# Shaping a nanobody against an Aha1-like domain

The target is an alphaproteobacterial protein containing an Activator of Hsp90 ATPase homologue 1/2-like C-terminal domain. Its binding site combines a helix with neighboring strands and loops.

Target sequence: MTDAQAVESLSLELTRVFQATRENVFRAWVDKDELKHWWGPKGFNTEIDTFDATPGGAYRLCMRAPDDSEHWLHGEFKEISPHDFLSMTWIWEGGDMAGHEMLVSITFTAVGDATEIKLTHSNLPSEGAVTAHNEGWTSALECFQETITGSA

Starting nanobody: QVQLVESGGGSVQAGGSLRLSCAASGNTSKLVIVGWFRQAPGKEREGVAALILSSGSPYYADSVKGRFTVSLDNAKNTVYLQMNSLKPEDTALYYCAAKTYYLWGGTFLTFKYNYWGQGTQVTVSA

All structures and binding effects here are computed predictions, not experimental measurements. Numbering is sequential along each chain rather than by an antibody scheme, and residues belong to the nanobody unless assigned to the target. Each variant is made from, and compared with, the incumbent, the best design so far.

## The CDR3 aromatics and their neighbors

Replacing Tyr101 with Leu and Trp104 with Tyr reduces predicted binding. In the starting design, Tyr101 lies against target Phe44, Ala65 and Pro66 and hydrogen-bonds to target Asp67. Trp104 occupies a largely hydrophobic pocket that includes target Trp39, Met63, Trp90, Trp92, His133 and Trp137. The variant cannot be placed reliably, but smaller side chains plausibly fill both sites less well, and leucine cannot supply that hydrogen bond.

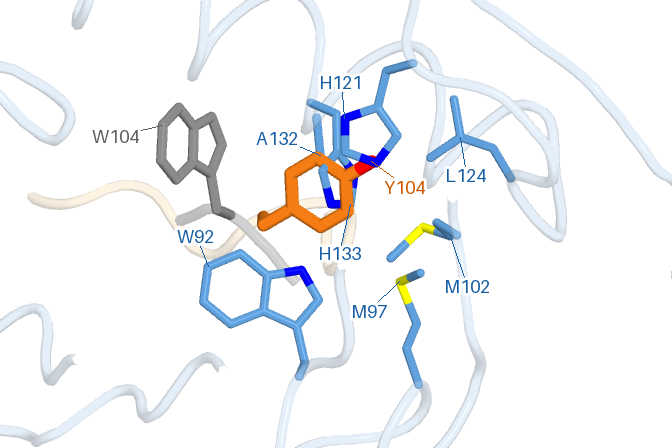
Trp104 to Tyr, overlaid on the earlier pose, with the old side chain gray, the new one orange, and target residues including Trp92 and His133 blue. Each close-up shows one of several predicted models, with close polar atoms joined by dashes; the text counts only contacts that most of the models share.

Tyr59 to Trp with Thr107 to Asp improves predicted binding, and this variant becomes the incumbent. In CDR2, position 59 still touches target Gly128 but gives up a hydrogen bond to its backbone. In CDR3, Asp107 keeps contact with the same glycine and adds a hydrogen bond to target Ser126. A carboxylate often suits the start of a helix, as here, although either replacement could account for the gain.

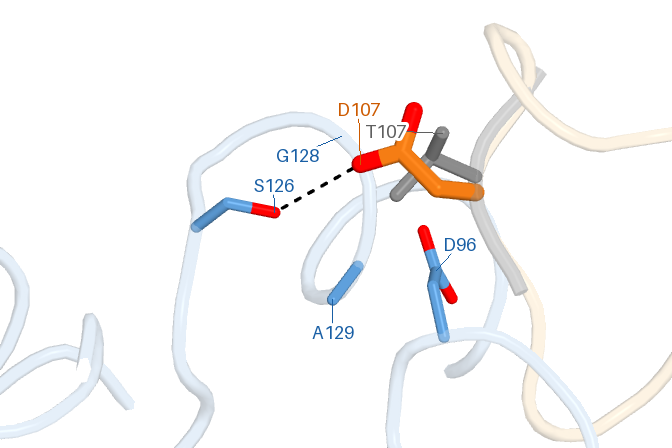
Thr107 to Asp beside target Asp96, Ser126 and Gly128.

Gly105 to Ala with Asp107 to Glu is disfavored by the calculation. Gly105 only grazes target Trp92, Met97 and His133, while Asp107 bonds to target Ser126. The new geometry is uncertain: a methyl group may crowd the loop, or the longer glutamate may overshoot its partner.

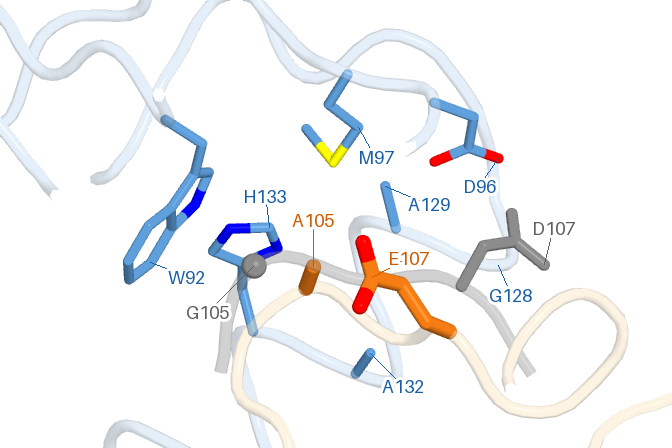
Gly105 to Ala and Asp107 to Glu, overlaid on the earlier pose near target Trp92, Asp96 and Met97.

Combining Trp59 to Gln, Tyr102 to Arg, Trp104 to Leu and Gly105 to His is predicted to bind far worse. In the incumbent, Trp59 meets target Gly128 and Tyr102 meets target Glu135, while Trp104 fills the pocket with Gly105 alongside. No dependable arrangement emerges for the variant. Losing the large indole ring is a likely cost, though it cannot be separated from the other changes.

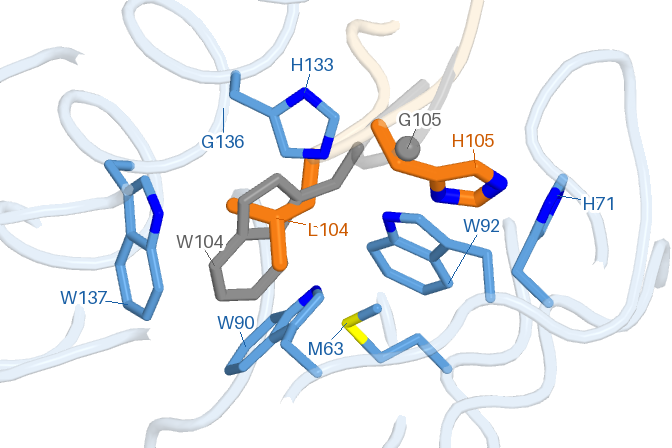
Trp104 to Leu and Gly105 to His among target Met63, Trp90, Trp92 and Trp137.

Tyr101 to Arg with Leu103 to Ile is expected to reduce affinity. Arginine could in principle pair with target Asp67, but it lacks the ring that rests on the adjoining nonpolar patch. Isoleucine branches closer to the backbone than Leu103, which leans on target His71. Poorer shape matching is only an inference, since the variant's position is unresolved.

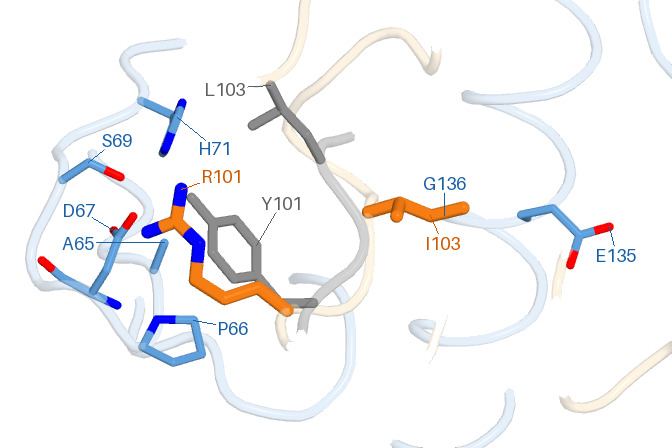
Tyr101 to Arg and Leu103 to Ile, overlaid on the earlier pose near target Pro66, Asp67 and His71.

Together, Tyr101 to Val, Gly105 to Ser, Asp107 to Thr and Phe108 to Gln greatly reduce predicted binding. They remove the side chains that bond to target Asp67 and Ser126, along with the phenyl ring against target Thr131. The new contacts cannot be established, but several losses may add up.

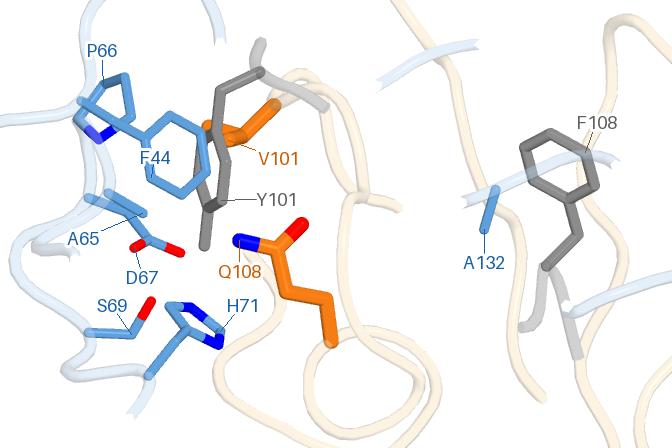
Tyr101 to Val and Phe108 to Gln with target Phe44, Asp67 and Ala132.

## CDR3 along the helix and pocket rim

Tyr102 to Ala with Asp107 to Asn is predicted to destabilize the complex. Alanine is probably too short to reach target Glu135 as tyrosine does, and asparagine removes the charge near target Ser126. Without a trustworthy structure, both explanations remain open.

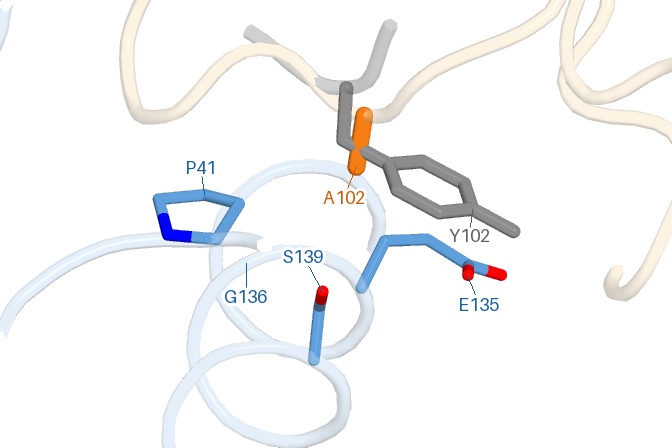
Tyr102 to Ala near target Pro41, Glu135 and Ser139.

The variant carrying Leu103 to Ala, Gly105 to Phe, Gly106 to Val and Phe108 to Leu is predicted to bind worse. It trims side chains that meet target His71 and Thr131 and enlarges both glycines, which skim the target near Met97 and His133. Its placement is uncertain, but glycine permits turns and close approaches that these larger residues may prevent.

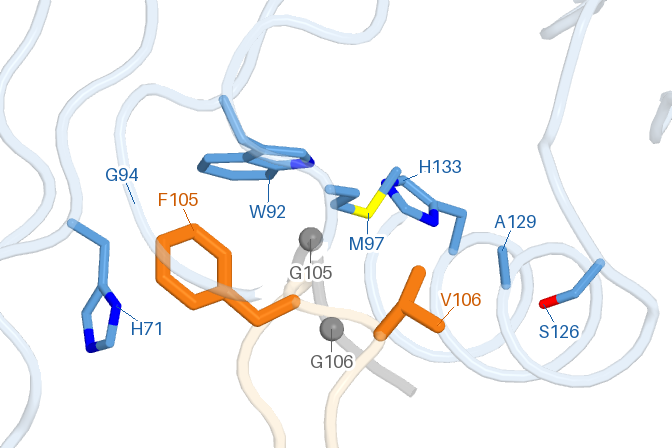
Gly105 to Phe and Gly106 to Val near target Trp92, Met97 and His133.

Leu103 to Met with Gly105 to Leu reduces predicted binding. Flexible methionine replaces the leucine against target His71, and position 105 again gains bulk at the pocket rim. No reliable contacts are available, although the result fits a preference for glycine there.

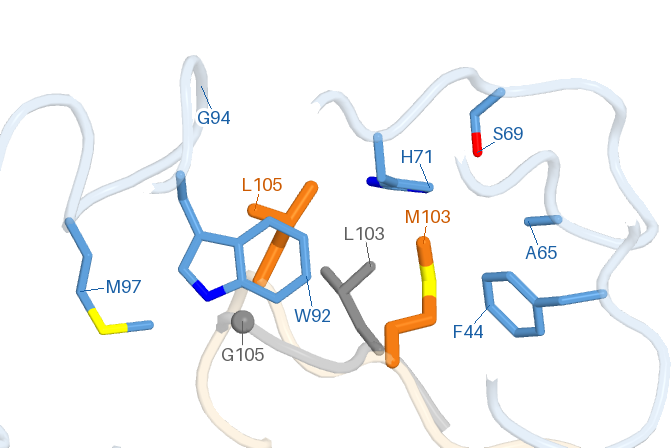
Leu103 to Met and Gly105 to Leu near target His71, Trp92 and Met97.

Tyr102 to Ile with Leu109 to Glu is expected to enhance affinity, and both replacements are carried forward. Ile102 keeps the contact with target Glu135, so that contact does not require a ring. Position 109 has no persistent partner on the target before or after. The contacts do not explain the improvement.

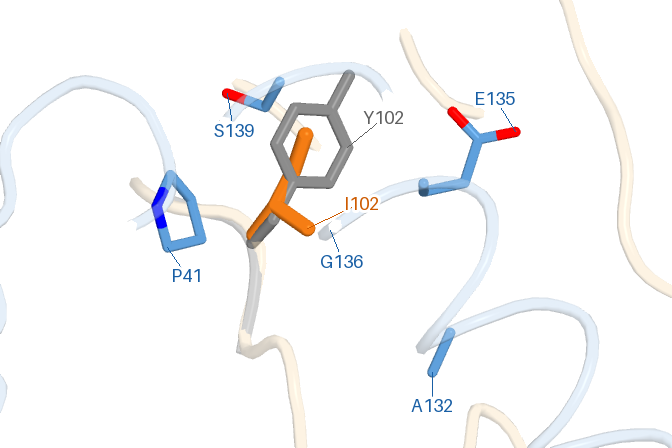
Tyr102 to Ile beside target Pro41 and Glu135.

## CDR2 and the flanks of CDR3

Ile52 to Val, Ser57 to Pro, Tyr101 to Arg and Leu103 to Val are, as a group, strongly disfavored by the calculation. In CDR2, Ile52 rests against target Glu135 and Ser57 brushes it. Valine shortens the reach of positions 52 and 103, proline restricts the backbone, and the tyrosine at target Asp67 is lost again. Any of these could contribute, as the variant has no well-defined binding mode.

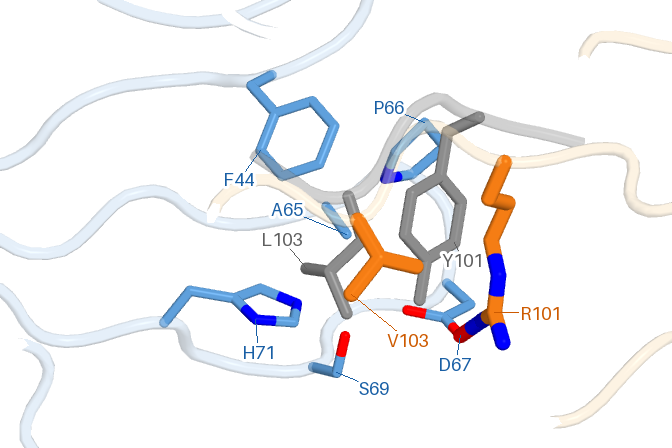
Tyr101 to Arg and Leu103 to Val near target Phe44, Asp67 and His71.

With Ile52 to Trp, Lys99 to Gly, Phe111 to Arg and Lys112 to Pro, predicted binding is greatly improved, giving a new incumbent. Trp52 retains contact with target Glu135, extends over target Ala132 and hydrogen-bonds to target Thr131. An indole offers both a broad face and a hydrogen-bond donor, which seems to suit this partly polar helix.

Positions 99, 111 and 112 make little or no direct contact, but may influence the shape of CDR3. Elsewhere, Ser57 gains contact with target Thr131 as Phe108 loses it, Ile102 reaches target Pro41, and Asp107 trades target Ser126 and Gly128 for target Gly95. Trp52 is the most visible explanation, though the gain belongs to all four replacements together.

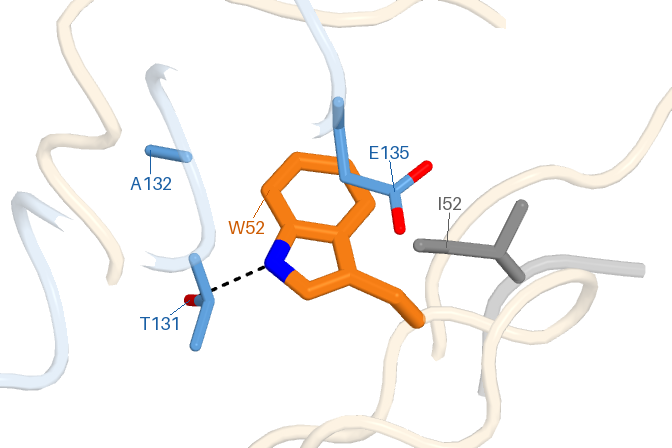
Ile52 to Trp against target Thr131, Ala132 and Glu135.

Trp52 to Val, Ile102 to Tyr, Asp107 to Ser and Arg111 to Tyr are predicted to destabilize the complex severely. Val52 still touches target Glu135 but loses target Ala132 and the bond to target Thr131, which Ser57 also leaves. Tyr102 meets target Ser139 instead of Pro41 and Glu135. Ser107 hydrogen-bonds to target Asp96, and Tyr111 finds no lasting partner. New contacts, including a bond from the Trp104 backbone to target His133, apparently fail to compensate.

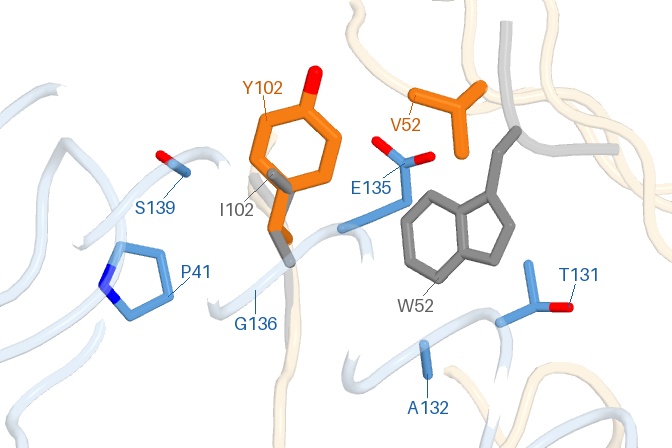
Trp52 to Val and Ile102 to Tyr with target Pro41, Thr131, Glu135 and Ser139.

Trp52 to Arg with Ile102 to Leu is expected to reduce affinity sharply. Arg52 forms a salt bridge with target Glu135 and still meets target Ala132, but the bond to target Thr131 disappears. Leu102 makes only glancing contact where isoleucine sat against target Pro41 and Glu135. Surface salt bridges compete with water, so this one may be worth less than the fit given up.

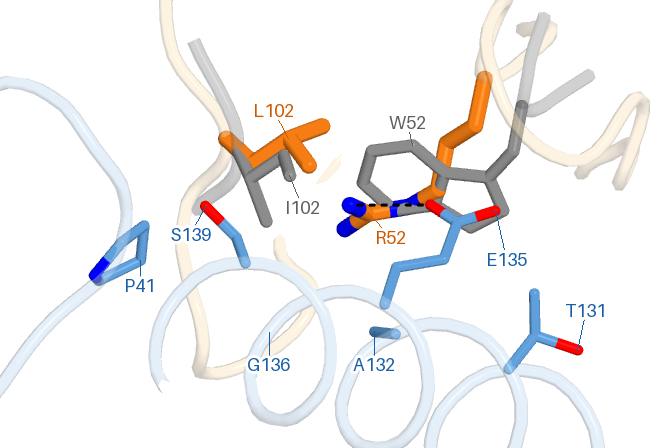
Trp52 to Arg and Ile102 to Leu near target Pro41, Thr131 and Glu135.

The combination of Trp59 to Pro, Tyr101 to Ala, Leu103 to Met and Gly105 to Tyr is predicted to bind far worse. Trp59 by now only brushes target Gly128, whereas Tyr101 and Leu103 still engage target Asp67 and His71. The variant's contacts are uncertain, but removing the ring at 101 and crowding the pocket rim at 105 are plausible costs.

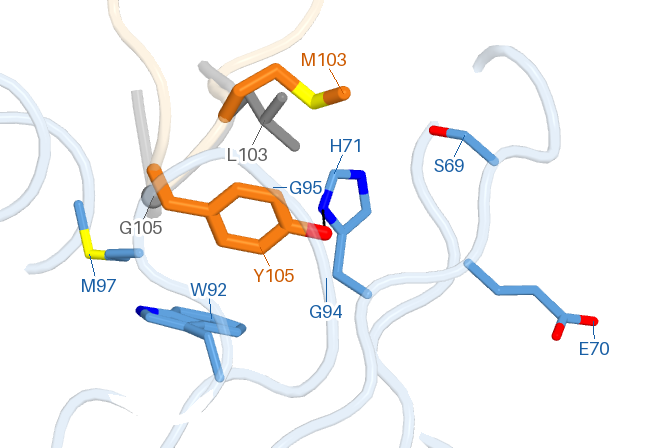
Leu103 to Met and Gly105 to Tyr near target His71, Trp92 and Met97.

## The whole interface

The best design is the incumbent that introduced Trp52, and it is predicted to bind far better than the start, with a confidently modelled interface. It carries Ile52 to Trp, Tyr59 to Trp, Lys99 to Gly, Tyr102 to Ile, Thr107 to Asp, Leu109 to Glu, Phe111 to Arg and Lys112 to Pro.

Final sequence: QVQLVESGGGSVQAGGSLRLSCAASGNTSKLVIVGWFRQAPGKEREGVAALWLSSGSPWYADSVKGRFTVSLDNAKNTVYLQMNSLKPEDTALYYCAAGTYILWGGDFETRPYNYWGQGTQVTVSA

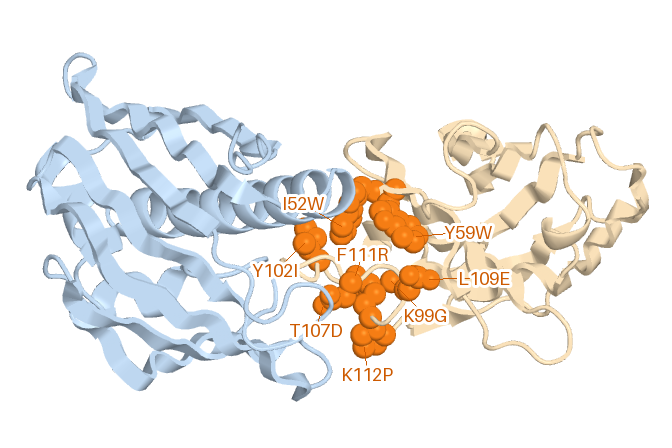
The final complex, with the target pale blue, the nanobody pale orange, and side chains that differ from the start as orange spheres.

The predictions favor an interface carried by aromatic side chains: Trp104 in the tryptophan-lined pocket, Tyr101 on the patch beside target Asp67, and Trp52 across the helix, bonded to target Thr131. Around them, they favor isoleucine at 102 between target Pro41 and Glu135, leucine at 103 against target His71, and glycine at 105 and, more tentatively, 106. A short polar residue appears to suit 107, where aspartate bonds to the backbone of target Asp96 despite the nearby like charge.

Because every variant combines replacements, these preferences are inferences. The calculations argue against shrinking the aromatic anchors, adding bulk to the glycine pair, or exchanging a well-fitted ring for arginine simply because an acidic target residue lies close by.